Editing a minibinder against dual specificity protein phosphatase 23

The starting design is a 76-residue minibinder that lays two helices across a surface made mostly of loops on dual specificity protein phosphatase 23, from Pterygota. The first helix supplies most of the contacts. All structures and binding effects here are computed predictions, not experimental findings.

Target: MLYETTHTKNHFFSISEYSTPPYNFSWIVEGCLAGMACPSNTSEIRYLVENGIGHLVTLSKDRIPPMDDDSIRNHIKWTVIPVVEFEPPTLDDMKKFIAICKEHQGKSAVGVHCRMGRGRTGVMLACYLVRFHGLSPDKAITEVRLKRPGSIETYQQEVAVKTYHDFLRSTAYKTDS

Starting design: RRERLEQLGEQMAMVTDDFKRLMKYLRRQHRKQRAKAGGEGQRAVDALFRPLVRADRALYLTELAQLTAAREEVLQ

Predicted starting complex, target first:
Amino acid sequence: MLYETTHTKNHFFSISEYSTPPYNFSWIVEGCLAGMACPSNTSEIRYLVENGIGHLVTLSKDRIPPMDDDSIRNHIKWTVIPVVEFEPPTLDDMKKFIAICKEHQGKSAVGVHCRMGRGRTGVMLACYLVRFHGLSPDKAITEVRLKRPGSIETYQQEVAVKTYHDFLRSTAYKTDS
Amino acid sequence: RRERLEQLGEQMAMVTDDFKRLMKYLRRQHRKQRAKAGGEGQRAVDALFRPLVRADRALYLTELAQLTAAREEVLQ
């Protein structure tokens, strides 16, 4: 599993600047979508850029990454979709997140985080698997939880994944008629 | 080094605070559901919540142990 480390790193940062992954960082789909806890410093944002993440999605309102640093601002897109802790994203929140992921397919990876990268983040990761990998809600939730222990913390968050899946089925059914 | 130790300390505090917040939330939800169930339904509610609490505690202890080990490595 060293092929990810053979990619040329982003050369926009000086060699003397270090990078380190945000806490709880992992790929749910290698090179496409990653979950993490809220990045806490610019070193952690540099890590995202160097590893091909072109868009960071923040789900927490009270935990904001340091995106005001000019040294990193021009290298990564940033969107905030605020979701209350322990509550599910709305259908519109999930649709917005998936639209961002679709925009970046074949171009760059997307990173998504909340406070710890588990509950709210887990819902968005599962929605990605439902939308782009064709998984049922239960299979998507199970896969996210296996890859990222503690993901999707509440029953209402599980229901959100099912709500998103039902939305997709209703849309596909209508267009097929 | 000093910056790495500070980062690990902050991560340990963050993980502990998150665990405390999650446990408080789950205990509140457990009590609410238990009260609504009444009588015989209470065993079913307990069977839903107890494994969740147990799993989240195990995750917390694992995360804390990993951070502690990382801290010990830096101190060497």

At one end of the site, the binder's Gln11, Met14, Val15 and Leu67 surround the target's Tyr23. At the other, its Leu22 and Tyr25 lean on the target's Phe86. Between them the target presents Met116 and the charged Glu85, Arg115, Arg118 and Glu153. Each trial edits the template, meaning the best design so far, and only an improvement replaces it.

Trial 1 is Arg21Trp, on the first helix. The arginine forms a salt bridge with target Glu85 and rests against the similarly charged Arg115. After the edit, the binder is predicted to hold on more loosely than the template does. Tryptophan only grazes target Phe86 and Arg115, apparently too little to repay the lost charge pair.

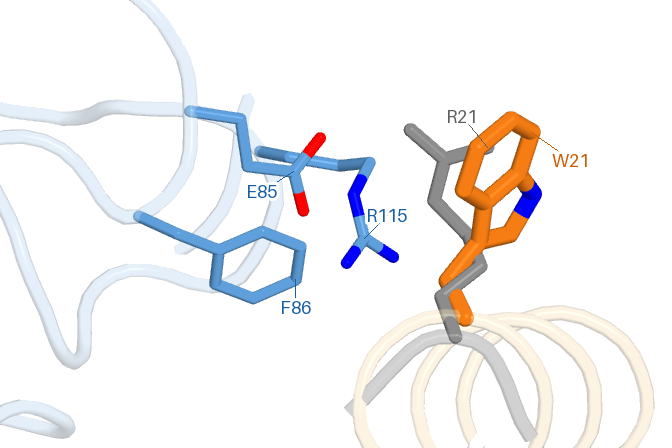
Arg21Trp, with the old side chain gray, the new one orange, and target Glu85, Phe86 and Arg115 blue. In every panel, a dashed line is a polar contact in that particular model; only those that persist from model to model count as bonds in the text.

Trial 2 pairs Arg21Thr, at that same salt bridge, with Met14Tyr, where methionine touches target Tyr23 and Met116. The variant is expected to be less able to bind. It has no reliable modelled placement, so contacts cannot apportion the loss.

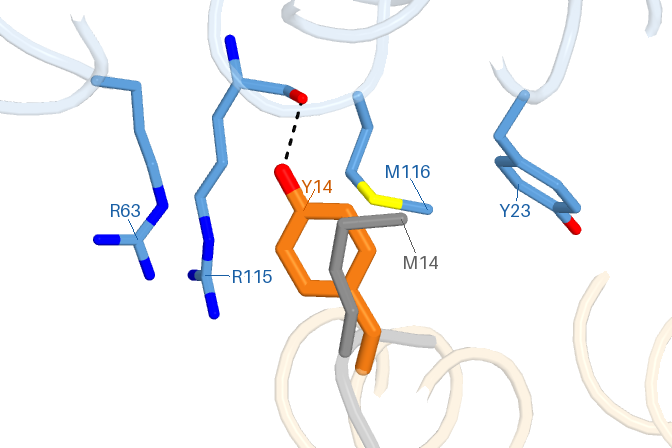
Met14Tyr with target Tyr23, Arg63, Arg115 and Met116.

Trial 3, Asp17Lys, reverses a first-helix charge that pairs with target Arg115. Compared with the template, predicted affinity is essentially unchanged. Lysine finds no lasting partner, which suggests the salt bridge adds little.

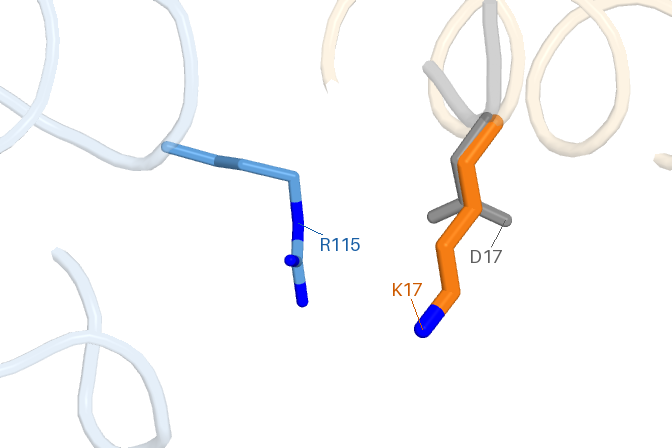
Asp17Lys with target Arg115.

Trial 4, Val15Leu, enlarges a side chain resting on target Tyr23. It likely ties with the template on computed binding. Leucine meets target Met116 instead, while binder Met14 reaches target Arg63, plausibly an even trade in packing.

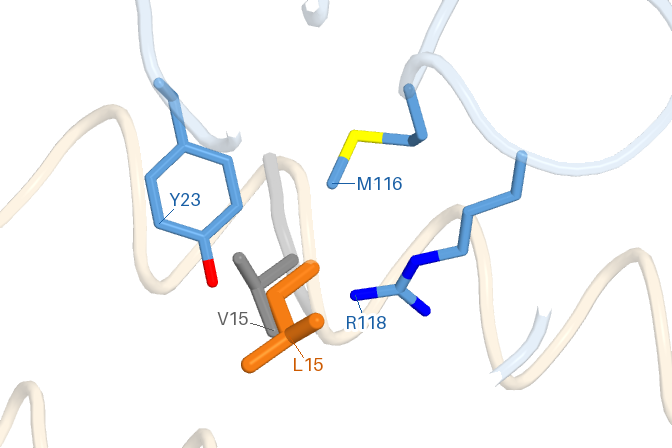
Val15Leu with target Tyr23, Met116 and Arg118.

Trial 5, Leu67Gln, changes a second-helix residue that lies against target Tyr23. The model says this greatly weakens the interface, and it yields no trustworthy bound arrangement. A polar amide is probably a poor substitute for leucine's hydrocarbon beside the aromatic ring.

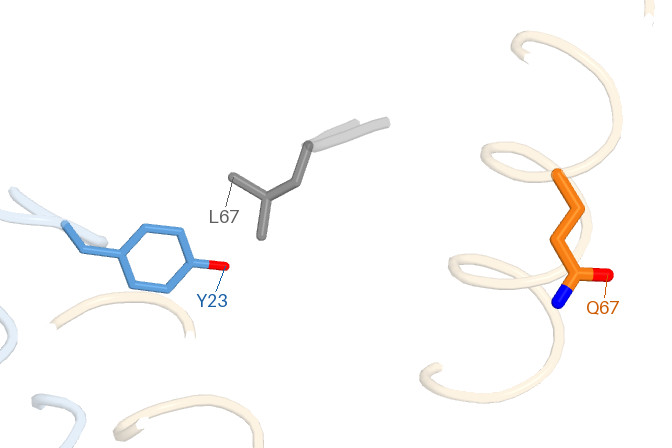
Leu67Gln, laid onto the template's pose, with target Tyr23.

Trial 6, Gln7Asn, shortens a first-helix side chain that hydrogen bonds to target Glu44. The binder is predicted to hold on about as tightly as the template. Asparagine keeps no steady contact, so that bond seems dispensable.

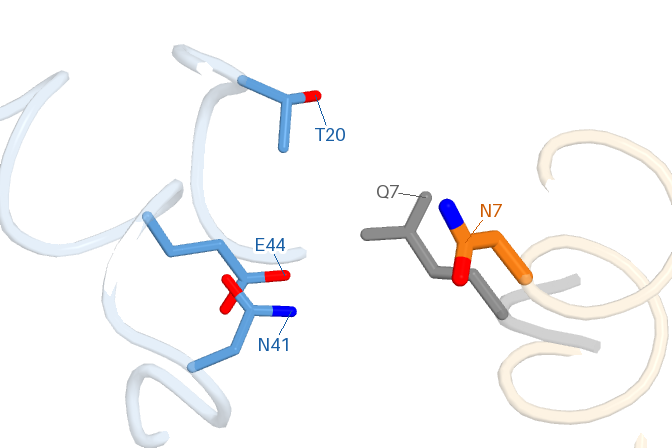
Gln7Asn with target Thr20, Asn41 and Glu44.

Trial 7 is Asp18Tyr, on the first helix. The aspartate touches target Met116 and forms a salt bridge with Arg118, close to Glu85 and Glu153. The variant is expected to be far better able to bind, and it becomes the template. Tyrosine nestles against target Phe86, Met116, Arg118 and Glu153, and hydrogen bonds to Glu153. The gain likely has two sources: a negative charge leaves the neighbourhood of two glutamates, and a broad ring with a polar tip suits a patch that is partly greasy and partly charged.

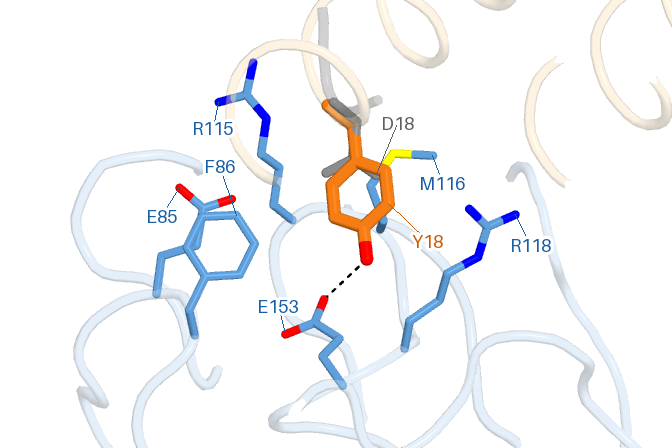
Asp18Tyr with target Glu85, Phe86, Arg115, Met116, Arg118 and Glu153.

Trial 8 combines Gln11Ile and Val15Phe, both at residues touching target Tyr23. Compared with the template, this binder shows a loss of predicted affinity. Isoleucine has no stable partner, and phenylalanine lies on target Met116 and Arg118. New contacts form with target Arg115 and Thr154, but binder Met14 leaves target Tyr23, and binder Gln7 and Tyr18 lose target Glu44 and Arg118, respectively. Uncovering Tyr23 may be the cost, though neither edit can be singled out.

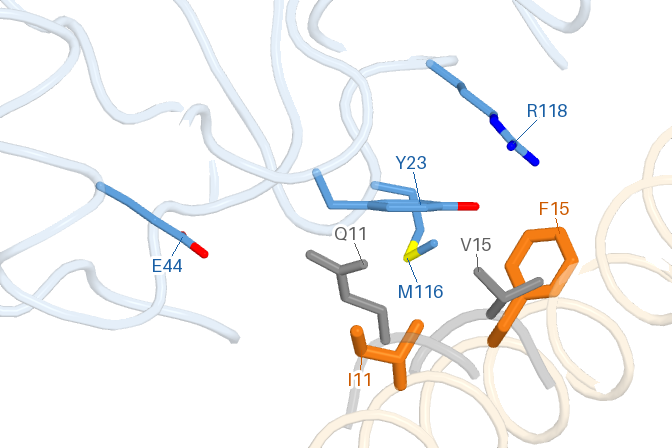
Gln11Ile and Val15Phe with target Tyr23, Glu44, Met116 and Arg118.

Trial 9 makes Gln11Asp, beside target Tyr23, and Tyr18Ile, replacing the ring that touches target Phe86 and Glu153. Against the template, the pair likely loses heavily on computed binding. No dependable pose emerges. Isoleucine lacks tyrosine's reach and hydroxyl, but the added charge at position 11 could also be responsible.

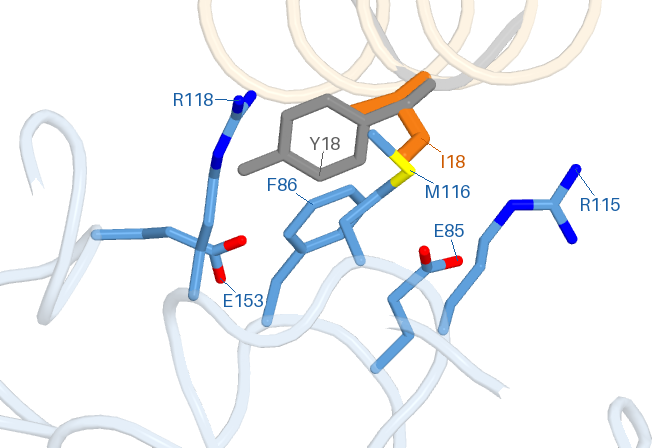
Tyr18Ile, laid onto the template's pose, with target Glu85, Phe86, Arg115, Met116, Arg118 and Glu153.

Trial 10, Glu63Gln, neutralizes a second-helix residue that hydrogen bonds to target Tyr23 and pairs with Arg118. The model says the interface stays about as strong. Glutamine only brushes Tyr23, but binder Asp56 takes up a salt bridge with Arg118, which may compensate.

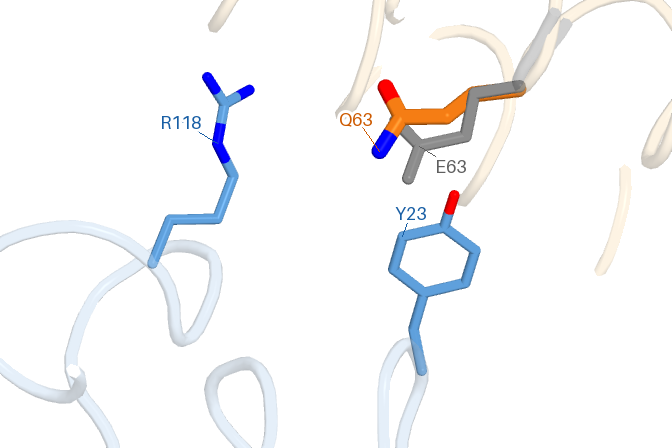
Glu63Gln with target Tyr23 and Arg118.

Trial 11, Leu26Arg, alters a first-helix residue with no consistent target contact. After the edit, the binder is predicted to hold on more tightly, and it becomes the template. Arginine hydrogen bonds to the backbone of target Glu153. Its length and polar tip probably let it use a group that leucine cannot.

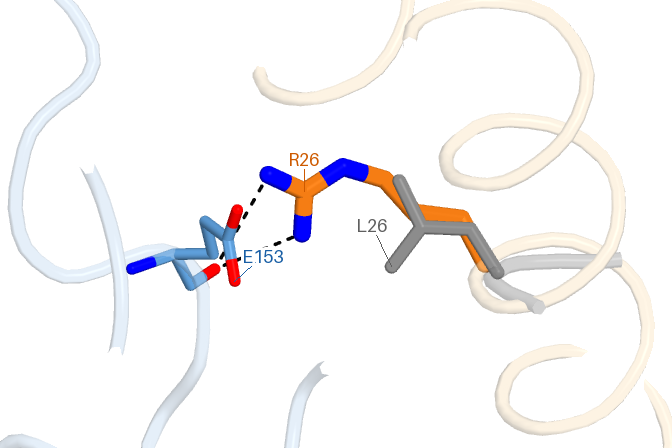
Leu26Arg with target Glu153.

Trial 12 joins Arg1Ser, at a terminus with no steady contact, to Glu63Ser, where glutamate engages target Tyr23 and Arg118. The variant is expected to be better able to bind, and both edits carry forward. Ser1 stays unengaged, Ser63 hydrogen bonds to target Arg118, and binder Leu59 now settles against that arginine too. The smaller residue at 63 may allow closer packing, although neither edit is tested alone.

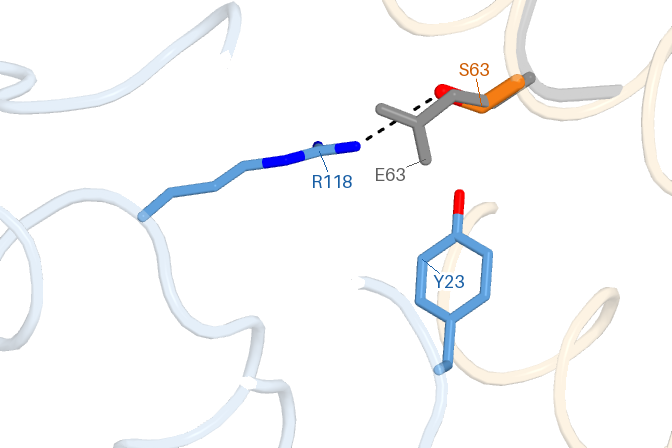
Glu63Ser with target Tyr23 and Arg118.

Trial 13, Arg26Leu, restores leucine where arginine bonds to the backbone of target Glu153. Predicted affinity falls compared with the template. Leucine again finds no partner, supporting the idea that the backbone bond matters.

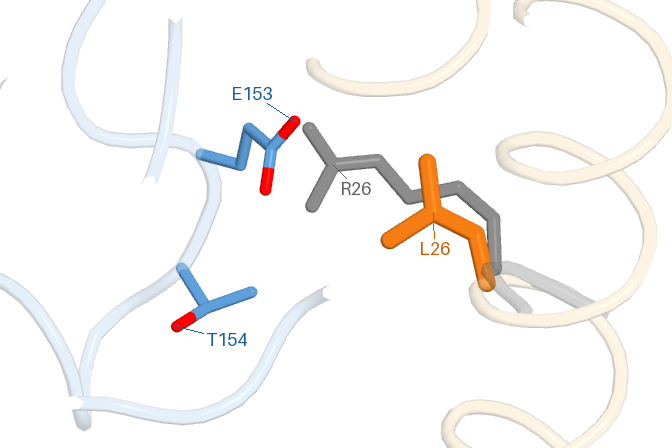
Arg26Leu with target Glu153 and Thr154.

Trial 14 combines Arg21His and Leu67Trp. The arginine pairs with target Glu85 and touches Phe86 and Arg115, while the leucine covers target Tyr23. Against the template, the pair likely loses on modelled binding. Histidine keeps only Phe86, tryptophan makes no lasting contact, and binder Ser63 lets go of target Arg118. Binder Asp17 and Tyr18 pick up target Arg63 and Arg115, respectively, apparently without covering those losses. Either edit could be the cause.

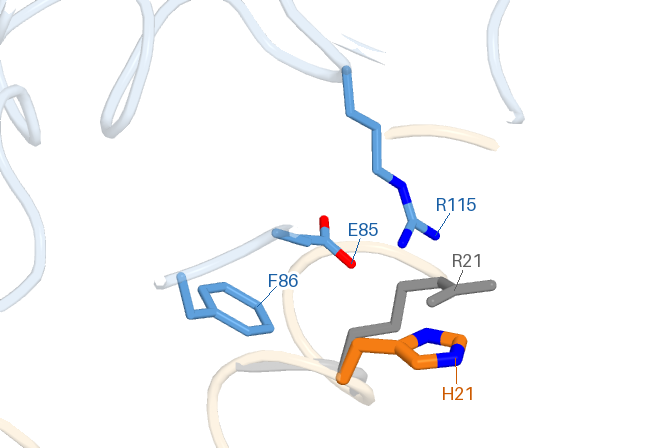
Arg21His with target Glu85, Phe86 and Arg115.

Trial 15 makes Arg4Trp and Tyr18Lys. Binder Arg4 skims the target's own Tyr18 and Thr20, while binder Tyr18 sits among target Phe86, Met116, Arg118 and Glu153. The model says the pair sharply weakens the interface. The binder shifts, with lysine hydrogen bonding to target Ser40 and pairing with Glu44. Tryptophan holds nothing steadily, and binder Met14 and Ser63 lose target Tyr23 and Arg118, respectively. Removing the tyrosine plausibly unseats the helix, though Arg4Trp may contribute.

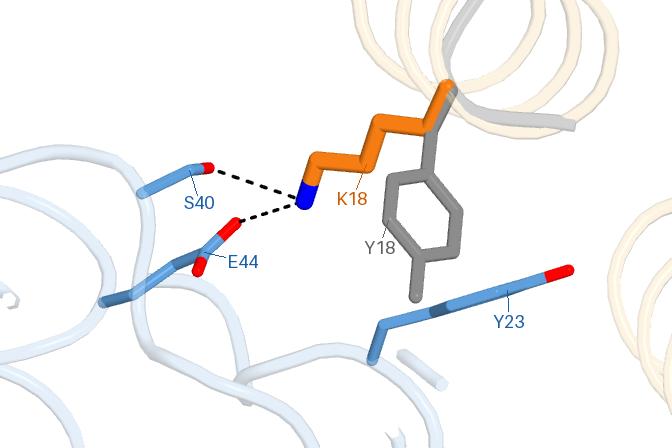
Tyr18Lys, with the template laid onto the new pose, and target Tyr23, Ser40 and Glu44.

Trial 16, Asp17Trp, replaces the aspartate paired with target Arg115. It likely ties with the template on predicted binding and is not kept. Tryptophan lies against Arg115, while binder Tyr18 moves its packing from target Arg118 to Arg115, and binder Arg21 from target Arg115 to Glu85. With lysine also tolerated, position 17 seems to ask for no particular chemistry.

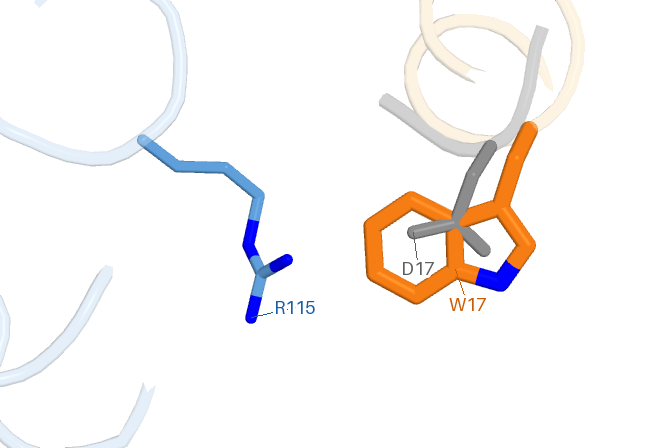
Asp17Trp with target Arg115.

The best design overall comes from trial 12 and carries Arg1Ser, Asp18Tyr, Leu26Arg and Glu63Ser. It is predicted to bind far better than the start, with a confidently modelled interface.

Final design: SRERLEQLGEQMAMVTDYFKRLMKYRRRQHRKQRAKAGGEGQRAVDALFRPLVRADRALYLTSLAQLTAAREEVLQ

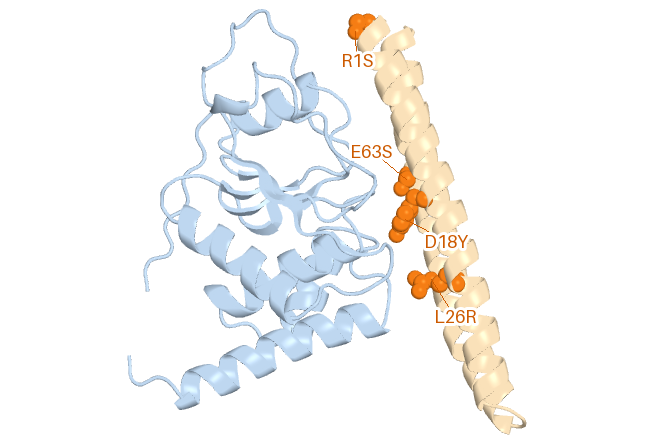
The final complex, with the target pale blue, the binder pale orange, and side chains that differ from the start as orange spheres.

For this target, the predictions favor, above all, tyrosine at binder position 18, offering a neutral ring to target Phe86, Met116 and Arg118 and a hydrogen bond to Glu153. They also favor arginine at 21 to pair with target Glu85, arginine at 26 to reach the backbone of target Glu153, and leucine at 67 to cover target Tyr23 alongside binder Gln11 and Met14. A small polar residue at 63 looks useful, though that evidence comes from a double edit. Positions 7 and 17 tolerate the changes tried, and 15 accepts valine or leucine. The predictions argue against aspartate at 18, tryptophan at 21 and glutamine at 67, and against combinations that remove the binder's Tyr18 or strip packing from the target's Tyr23.